Side-chain replacements in a minibinder against an SMP-30/gluconolactonase/LRE family protein

The target was an SMP-30/gluconolactonase/LRE family protein from Micrococcales.

Target sequence: MSVRELRAEPVTGAVAHHGEGPCWSPSWGGLRWVDMLAGDVLGLGADGRVRRTHVADVVACVRPRTRGGAVLAVERGIALEDPEGAVRPVLELWQDPGVRMNEGGTGPDGCFWAGSMAYDQAEGAARLYRVRPDLTWETVLEGVTVSNGIAWSPDGSRAYYADTPTGRIDVLDPAAPAAPGGRRPFVTPA

Starting minibinder sequence: MEKKEYTIIFFIKKKDAEKFYKILKELLEELGLLSSPGASIKLFDAERGALIRARFDADEETISKLLKLIKKVLKERFGDNYFMYISVR

The predicted pose of the binder on its target:
């Protein structure tokens, strides 16, 4: 079994990215992940076979939907896969072709969080977004450079966020991440 | 002789975009990479520059030759004033 499709590399100074690791769902019957710059979703089922589906020019993240199918962070927005496998774009979050989605994930709030980066990695040119099940959405953070992941405390009360060039992990208040005090460097209590 | 599908993406400054695109397209044409079904090269105008996305099939020898030509022709002419990404499936 070859997994060469998981390697996308910058050649001339760009930072290599992968927006998310594998995600498992019973509705998919297994694991899925992305080959980001190929624009493909890959899946490994219980039969041990890897299946590859081209869904967009770029796909940064795939996550299961409650009633089957998937939500996808695609190059400049969000797409949905229905339970039968048909993919349709549902949101265009920005129009500038110079910025792409880089990563994403589902939070305990039931929202899909997705973060971007510019192809030239310009400082502060990217954002972190939150997309609700009804497809309303908001910018959670501005001034991001390379959105490189979000993780959640077990009770969902805190989020941990990485913007790669900062070299640090921040703690977000998921209810109000942009408000004063809603984003702070991660510290261990003394 | 096994061909694979490559995606190559460049991001360049607006002032260089048309010339960069023309030269890249000529390199791909000279190597026969734009002749196959599904091959494409597209230029997108962006706020801080331009994005070029090329998608084509190539064997390992041909992609190696293309990468050497990109370094010799595009890097020599445009320096480090572009970003390049490459993916293979």
């Amino acid at each position: 079994m070859s997994v060469r499709e998981l390697r996308a590399e910058p050649v001339t100074g760009a930072v290599a990215h992968h927006g998310e690791g594998p995600c498992w769902s019973p509705s998919w019957g297994g694991l899925r992940w992305v080959d980001m710059l190929a624009g493909d979703v890959l899946g490994l089922g219980a039969d041990g076979r890897v299946r590859r589906t081209h869904v967009a020019d770029v796909v940064a993240c795939v996550r299961p939907r409650t009633r089957g199918g998937a939500v996808l962070a695609v190059e400049r927005g969000i797409a949905l896969e229905d339970p039968e496998g048909a993919v349709r774009p549902v949101l265009e979050l920005w129009q500038d072709p110079g910025v792409r989605m880089n990563e994403g994930g589902t939070g305990p709030d039931g929202c899909f969080w997705a973060g971007s980066m510019a192809y030239d990695q310009a400082e502060g040119a990217a954002r972190l977004y939150r997309v609700r099940p009804d497809l309303t959405w908001e910018t959670v953070l501005e001034g991001v450079t390379v959105s490189n992941g979000i993780a959640w405390s077990p009770d969902g009360s805190r989020a941990y966020y990485a913007d790669t060039p900062t070299g640090r992990i921040d703690v977000l208040d998921p209810a109000a991440p942009a408000a004063p005090g809603g984003r702070r460097p991660f510290v261990t209590p003394a | 002789m096994e061909k694979k599908e490559y995606t190559i993406i460049f991001f360049i400054k607006k002032k260089d975009a048309e010339k960069f695109y023309k030269i890249l397209k000529e390199l791909l044409e000279e190597l026969g990479l734009l002749s196959s079904p599904g091959a494409s090269i597209k230029l997108f105008d962006a706020e801080r520059g331009a994005l070029i996305r090329a998608r084509f099939d190539a064997d390992e020898e041909t992609i190696s030759k293309l990468l050497k030509l990109i370094k010799k022709v595009l890097k020599e002419r445009f320096g480090d004033n572009y970003f390049m990404y490459i993916s293979v499936r």

All structures and binding outcomes here were computed, and none was measured experimentally.

The first step replaced R with H at position 53 and R with I at position 55 of the binder, which was predicted to diminish binding sharply. On the third strand, R53 had formed salt bridges with target D57 and E75 and a hydrogen bond to Y119, while R55 had hydrogen-bonded to the backbone of target A38. The variant could not be placed reliably, plausibly because it lost positive charge beside the acidic pair.

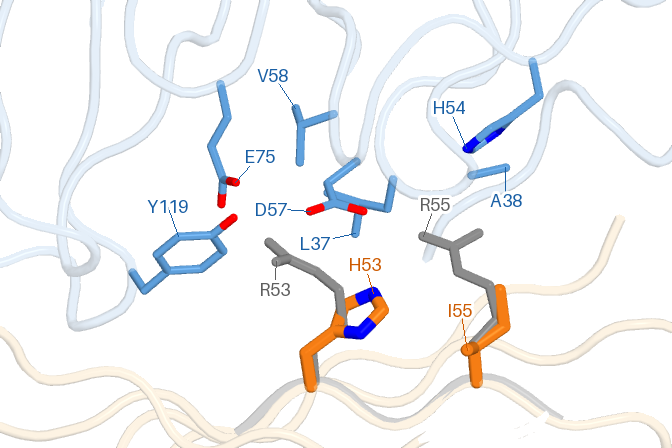
Binder replacements R to H at 53 and R to I at 55, overlaid on the earlier pose near target A38, D57, E75 and Y119, with old side chains gray, new ones orange and target residues blue. These views use one predicted model apiece and draw its polar contacts as dashes; the text counts only contacts that most of the models share.

Changing K to R at position 4 and D to Y at position 45 was predicted to be neutral. Binder position 4 made no stable target contact with either side chain, and position 45 only grazed target P97. The pose shifted, but the starting sequence remained the working design.

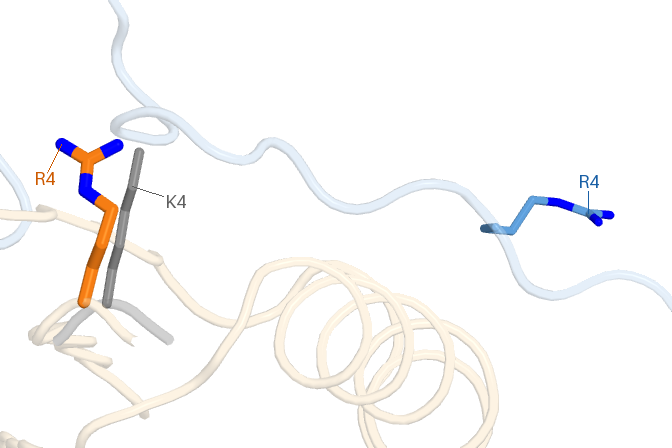
K to R at binder position 4, with the target's own R4.

For R to V at position 48 with Y to N at position 85, the predicted effect was strongly negative. Binder loop residue R48 had paired with target D120 and rested against A122. Y85, on the fourth strand, had packed against target L37 and Y119 and hydrogen-bonded to the Y119 backbone. No dependable pose emerged, and either the lost charge or the lost ring could have been responsible.

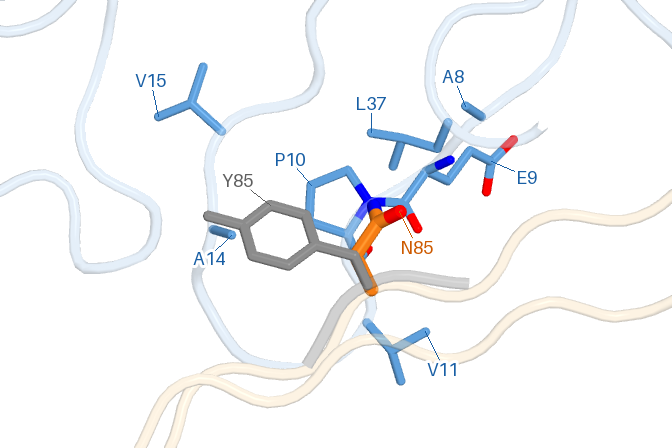
Y to N at binder position 85, overlaid on the earlier pose near target V15 and L37.

The next step, F to E at position 83 and I to F at position 86, was far inferior by the score. Binder F83 had lain against target D120, whereas I86 had no regular target contact. The binding mode became uncertain. A carboxylate beside D120 might be repelled, although that replacement was not tested alone.

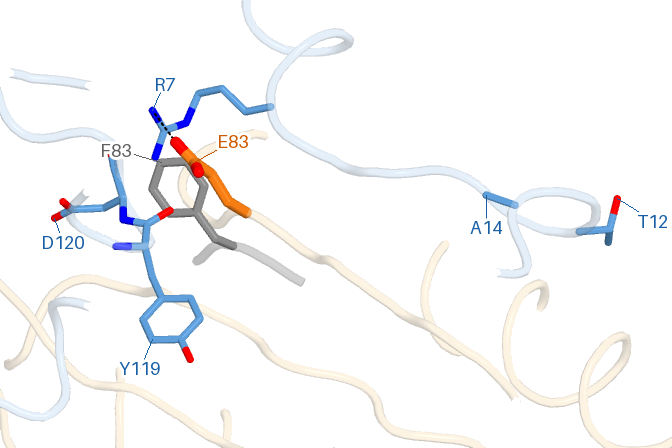
F to E at binder position 83, with target Y119 and D120.

Combining Y to F at position 85 with R to D at position 89 was predicted to be highly deleterious. The first replacement removed the hydroxyl that presumably bonded to the target Y119 backbone. The second reversed the charge of the binder's terminal residue, which had formed a salt bridge with target D40 while lying against the like-charged R52. Without a reliable pose, the two effects could not be disentangled.

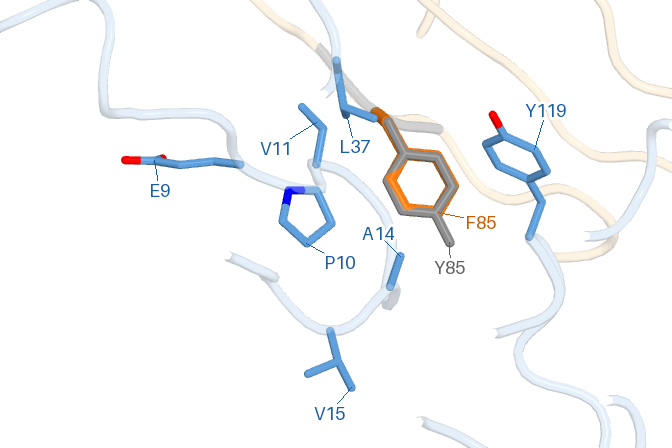
Y to F at binder position 85, overlaid on the earlier pose near target L37 and Y119.

A step with A to K at position 46 and S to V at position 87 was predicted to diminish binding. Binder K46 still touched target P97, and V87 packed against target L37 and A38, which serine had only brushed. However, the pose moved: binder E47 lost its contacts with target D96, including a backbone hydrogen bond, and R48 gained a salt bridge there. The added packing apparently did not compensate for this rearrangement.

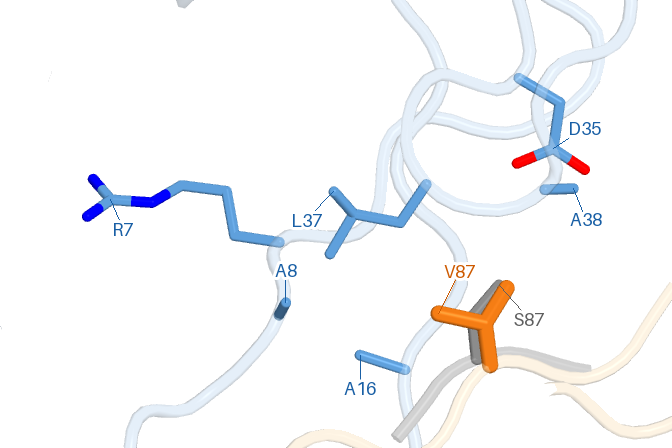
S to V at binder position 87, with target D35, L37 and A38.

With R to Y at position 48 and R to D at position 89, the predicted effect was strongly negative. The complex was too uncertain to assign contacts. Neither new side chain could reproduce the arginine salt bridges to target D120 and D40, consistent with a need for positive charge at one or both sites.

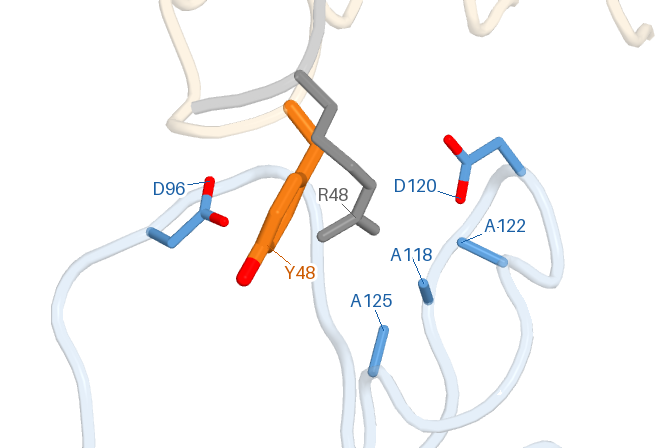
R to Y at binder position 48, overlaid on the earlier pose near target D120 and A122.

Introducing F to Q at position 11 and S to Y at position 87 was predicted to diminish binding greatly. F11, on the binder's first strand, had covered target G98, Y119 and D120, while S87 had lightly touched target D35, L37 and A38. No trustworthy pose resulted. Loss of nonpolar packing at 11 and crowding at 87 were both plausible causes.

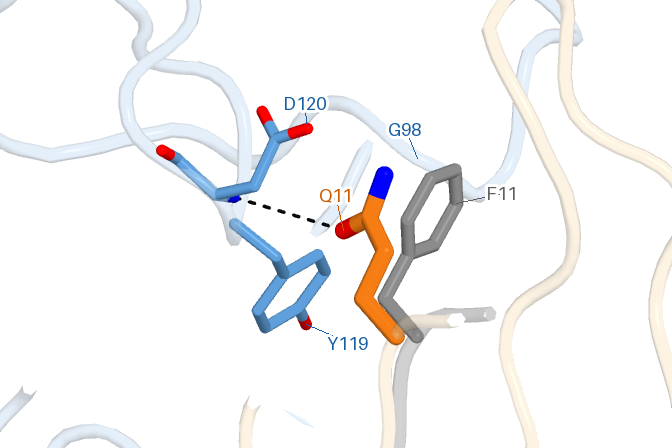
F to Q at binder position 11, with target G98, Y119 and D120.

The pair D to P at position 45 and F to H at position 83 was predicted to boost binding and entered the working design. Binder P45, like the aspartate, scarcely reached target P97. In a shifted pose, H83 kept the packing against target D120, touched M1 and added a hydrogen bond to the D120 backbone. A ring able to donate a hydrogen bond may suit this site, though proline could also have contributed.

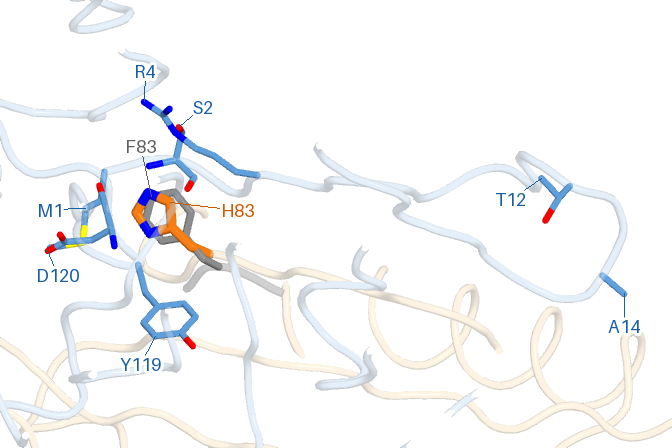
F to H at binder position 83, with target M1, Y119 and D120.

Exchanging L for I at position 43 and F for Q at position 44 was superior by the score, and both replacements were carried forward. On the binder's second strand, position 43 still had no lasting target contact, and Q44 packed against target P97 as phenylalanine had. The contacts did not explain the gain.

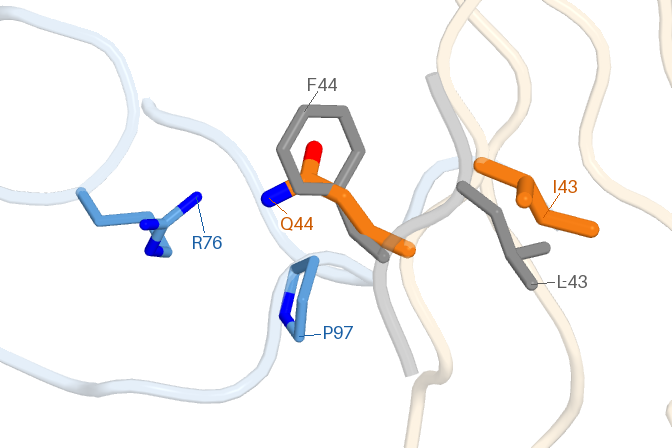
L to I at binder position 43 and F to Q at 44, with target R76 and P97.

The replacements I to M at position 63 and I to Y at position 86 were predicted to be neutral and were not retained. Neither binder site, one in the second helix and one in the fourth strand, engaged the target consistently before or after.

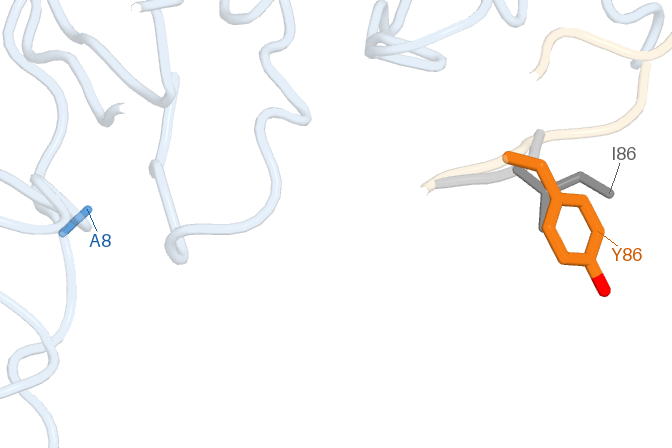
I to Y at binder position 86, with target A8.

For R to K at position 55 and H to Y at position 83, the predicted effect was negligible, leaving the working design unchanged. As the pose shifted, binder K55 traded the hydrogen bond to the target A38 backbone for a salt bridge with D57. Y83 preserved both the packing and the backbone hydrogen bond at target D120, suggesting that either polar ring could serve.

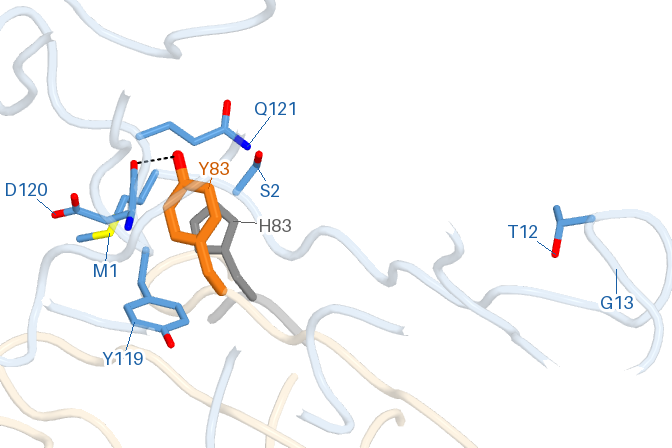
H to Y at binder position 83, with target Y119, D120 and Q121.

A variant with F to I at position 11 and Q to M at position 44 was inferior by the score. Binder M44 still met target P97, and I11 retained target Y119 and D120 but no longer reached G98. The pose moved, costing binder A46 its contact with P97 and H83 its hydrogen bond to D120. The broader phenylalanine ring may have helped seat the binder, though its role was not isolated.

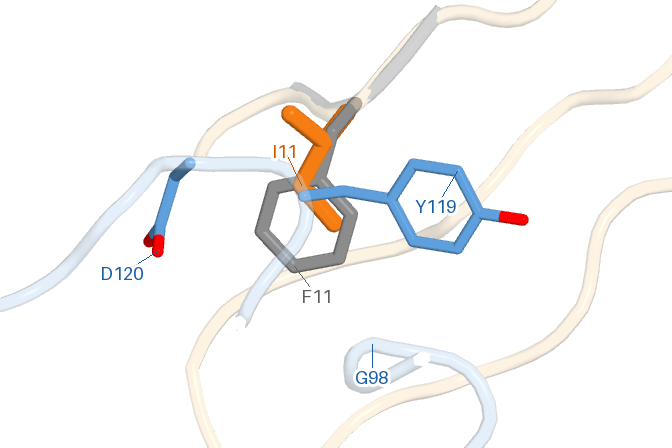
F to I at binder position 11, with target G98, Y119 and D120.

Pairing R to K at position 55 with I to Y at position 86 was predicted to be neutral and was not adopted. Binder K55 again paired with target D57 instead of bonding to A38, and Y86 found no stable partner. The new salt bridge plausibly offset the lost hydrogen bond.

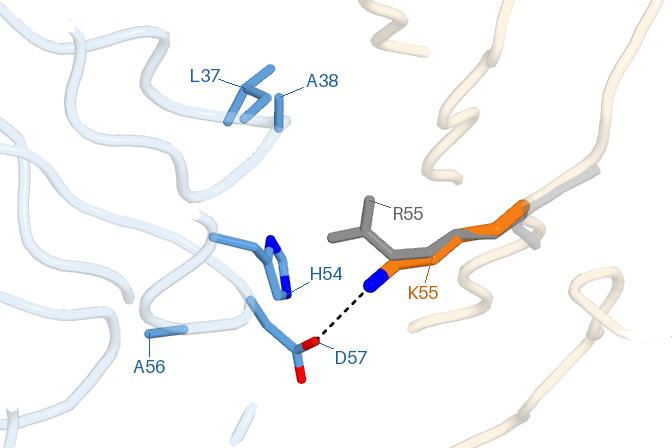
R to K at binder position 55, with target A38 and D57.

With K to E at position 68 and I to Y at position 86, the variant was comparable by the score, so the working design stood. The pose shifted, but neither binder position had a persistent target contact, which probably explained why even a charge reversal in the second helix was tolerated.

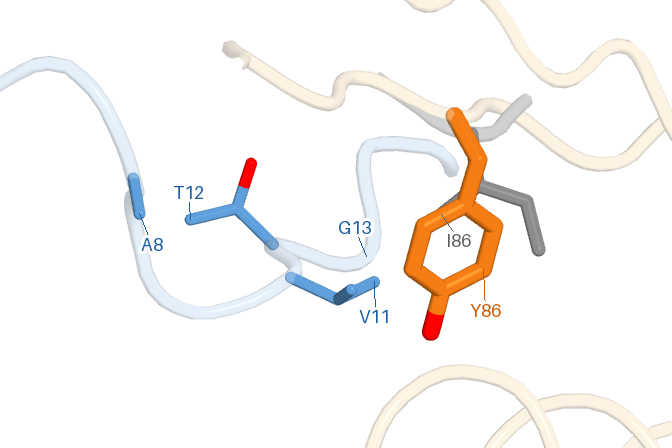
I to Y at binder position 86, with target A8, V11, T12 and G13.

Replacing R with K at position 48 and H with I at position 83 was predicted to be strongly deleterious. In an altered pose, binder K48 lost the salt bridge to target D120 and only skimmed A122, despite keeping its charge. I83 packed against target R4 and D120 but lacked the hydrogen bond. Losing both polar links to D120 was a likely cause.

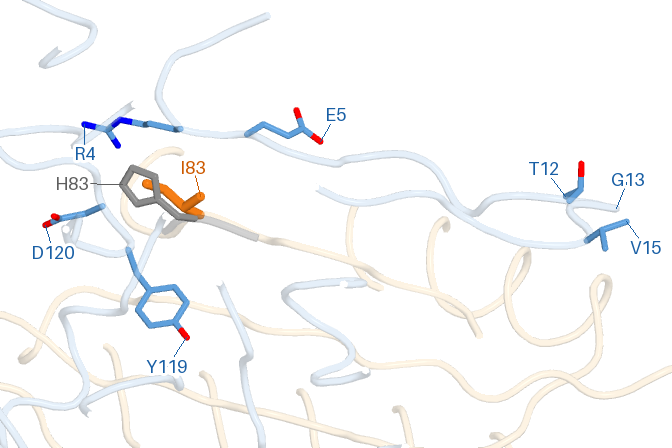
H to I at binder position 83, with target R4, Y119 and D120.

The best design overall carried L to I at position 43, F to Q at position 44, D to P at position 45 and F to H at position 83. It was superior to the start by the score, and its interface was predicted with confidence.

Final sequence: MEKKEYTIIFFIKKKDAEKFYKILKELLEELGLLSSPGASIKIQPAERGALIRARFDADEETISKLLKLIKKVLKERFGDNYHMYISVR

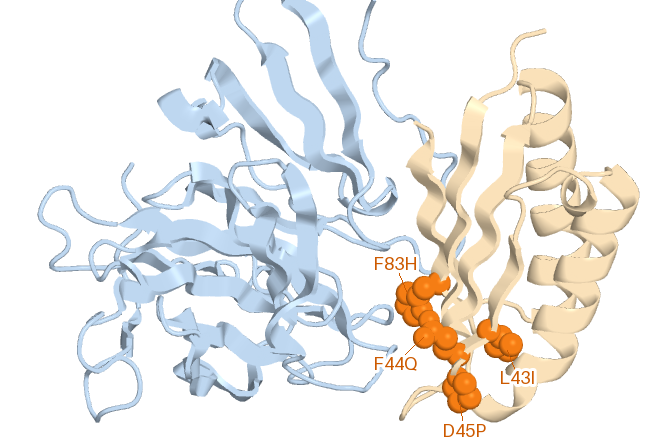
The final complex, with the target pale blue, the binder pale orange and side chains differing from the start as orange spheres.

Overall, the predictions favored nonpolar packing around target L37 and Y119, flanked by basic side chains facing the target's acidic residues. Binder I9, F11, L51 and Y85 supplied the packing, with a small serine at 87 beside L37. Binder R53 paired with D57 and E75, R48 with D120, and R89 with D40, while position 55 accepted arginine or lysine. Position 83 appeared to suit a hydrogen-bonding ring, histidine or tyrosine, against D120. Binder Q44, A46 and E47 held the target's D96–P97 loop.

The predictions disfavored variants that lost the arginines at 48, 53 or 89, the phenylalanine at 11 or the tyrosine at 85. The same held for those with an acidic or aliphatic residue at 83, or larger residues at 46 and 87. Because replacements came in pairs, these individual preferences remained inferences.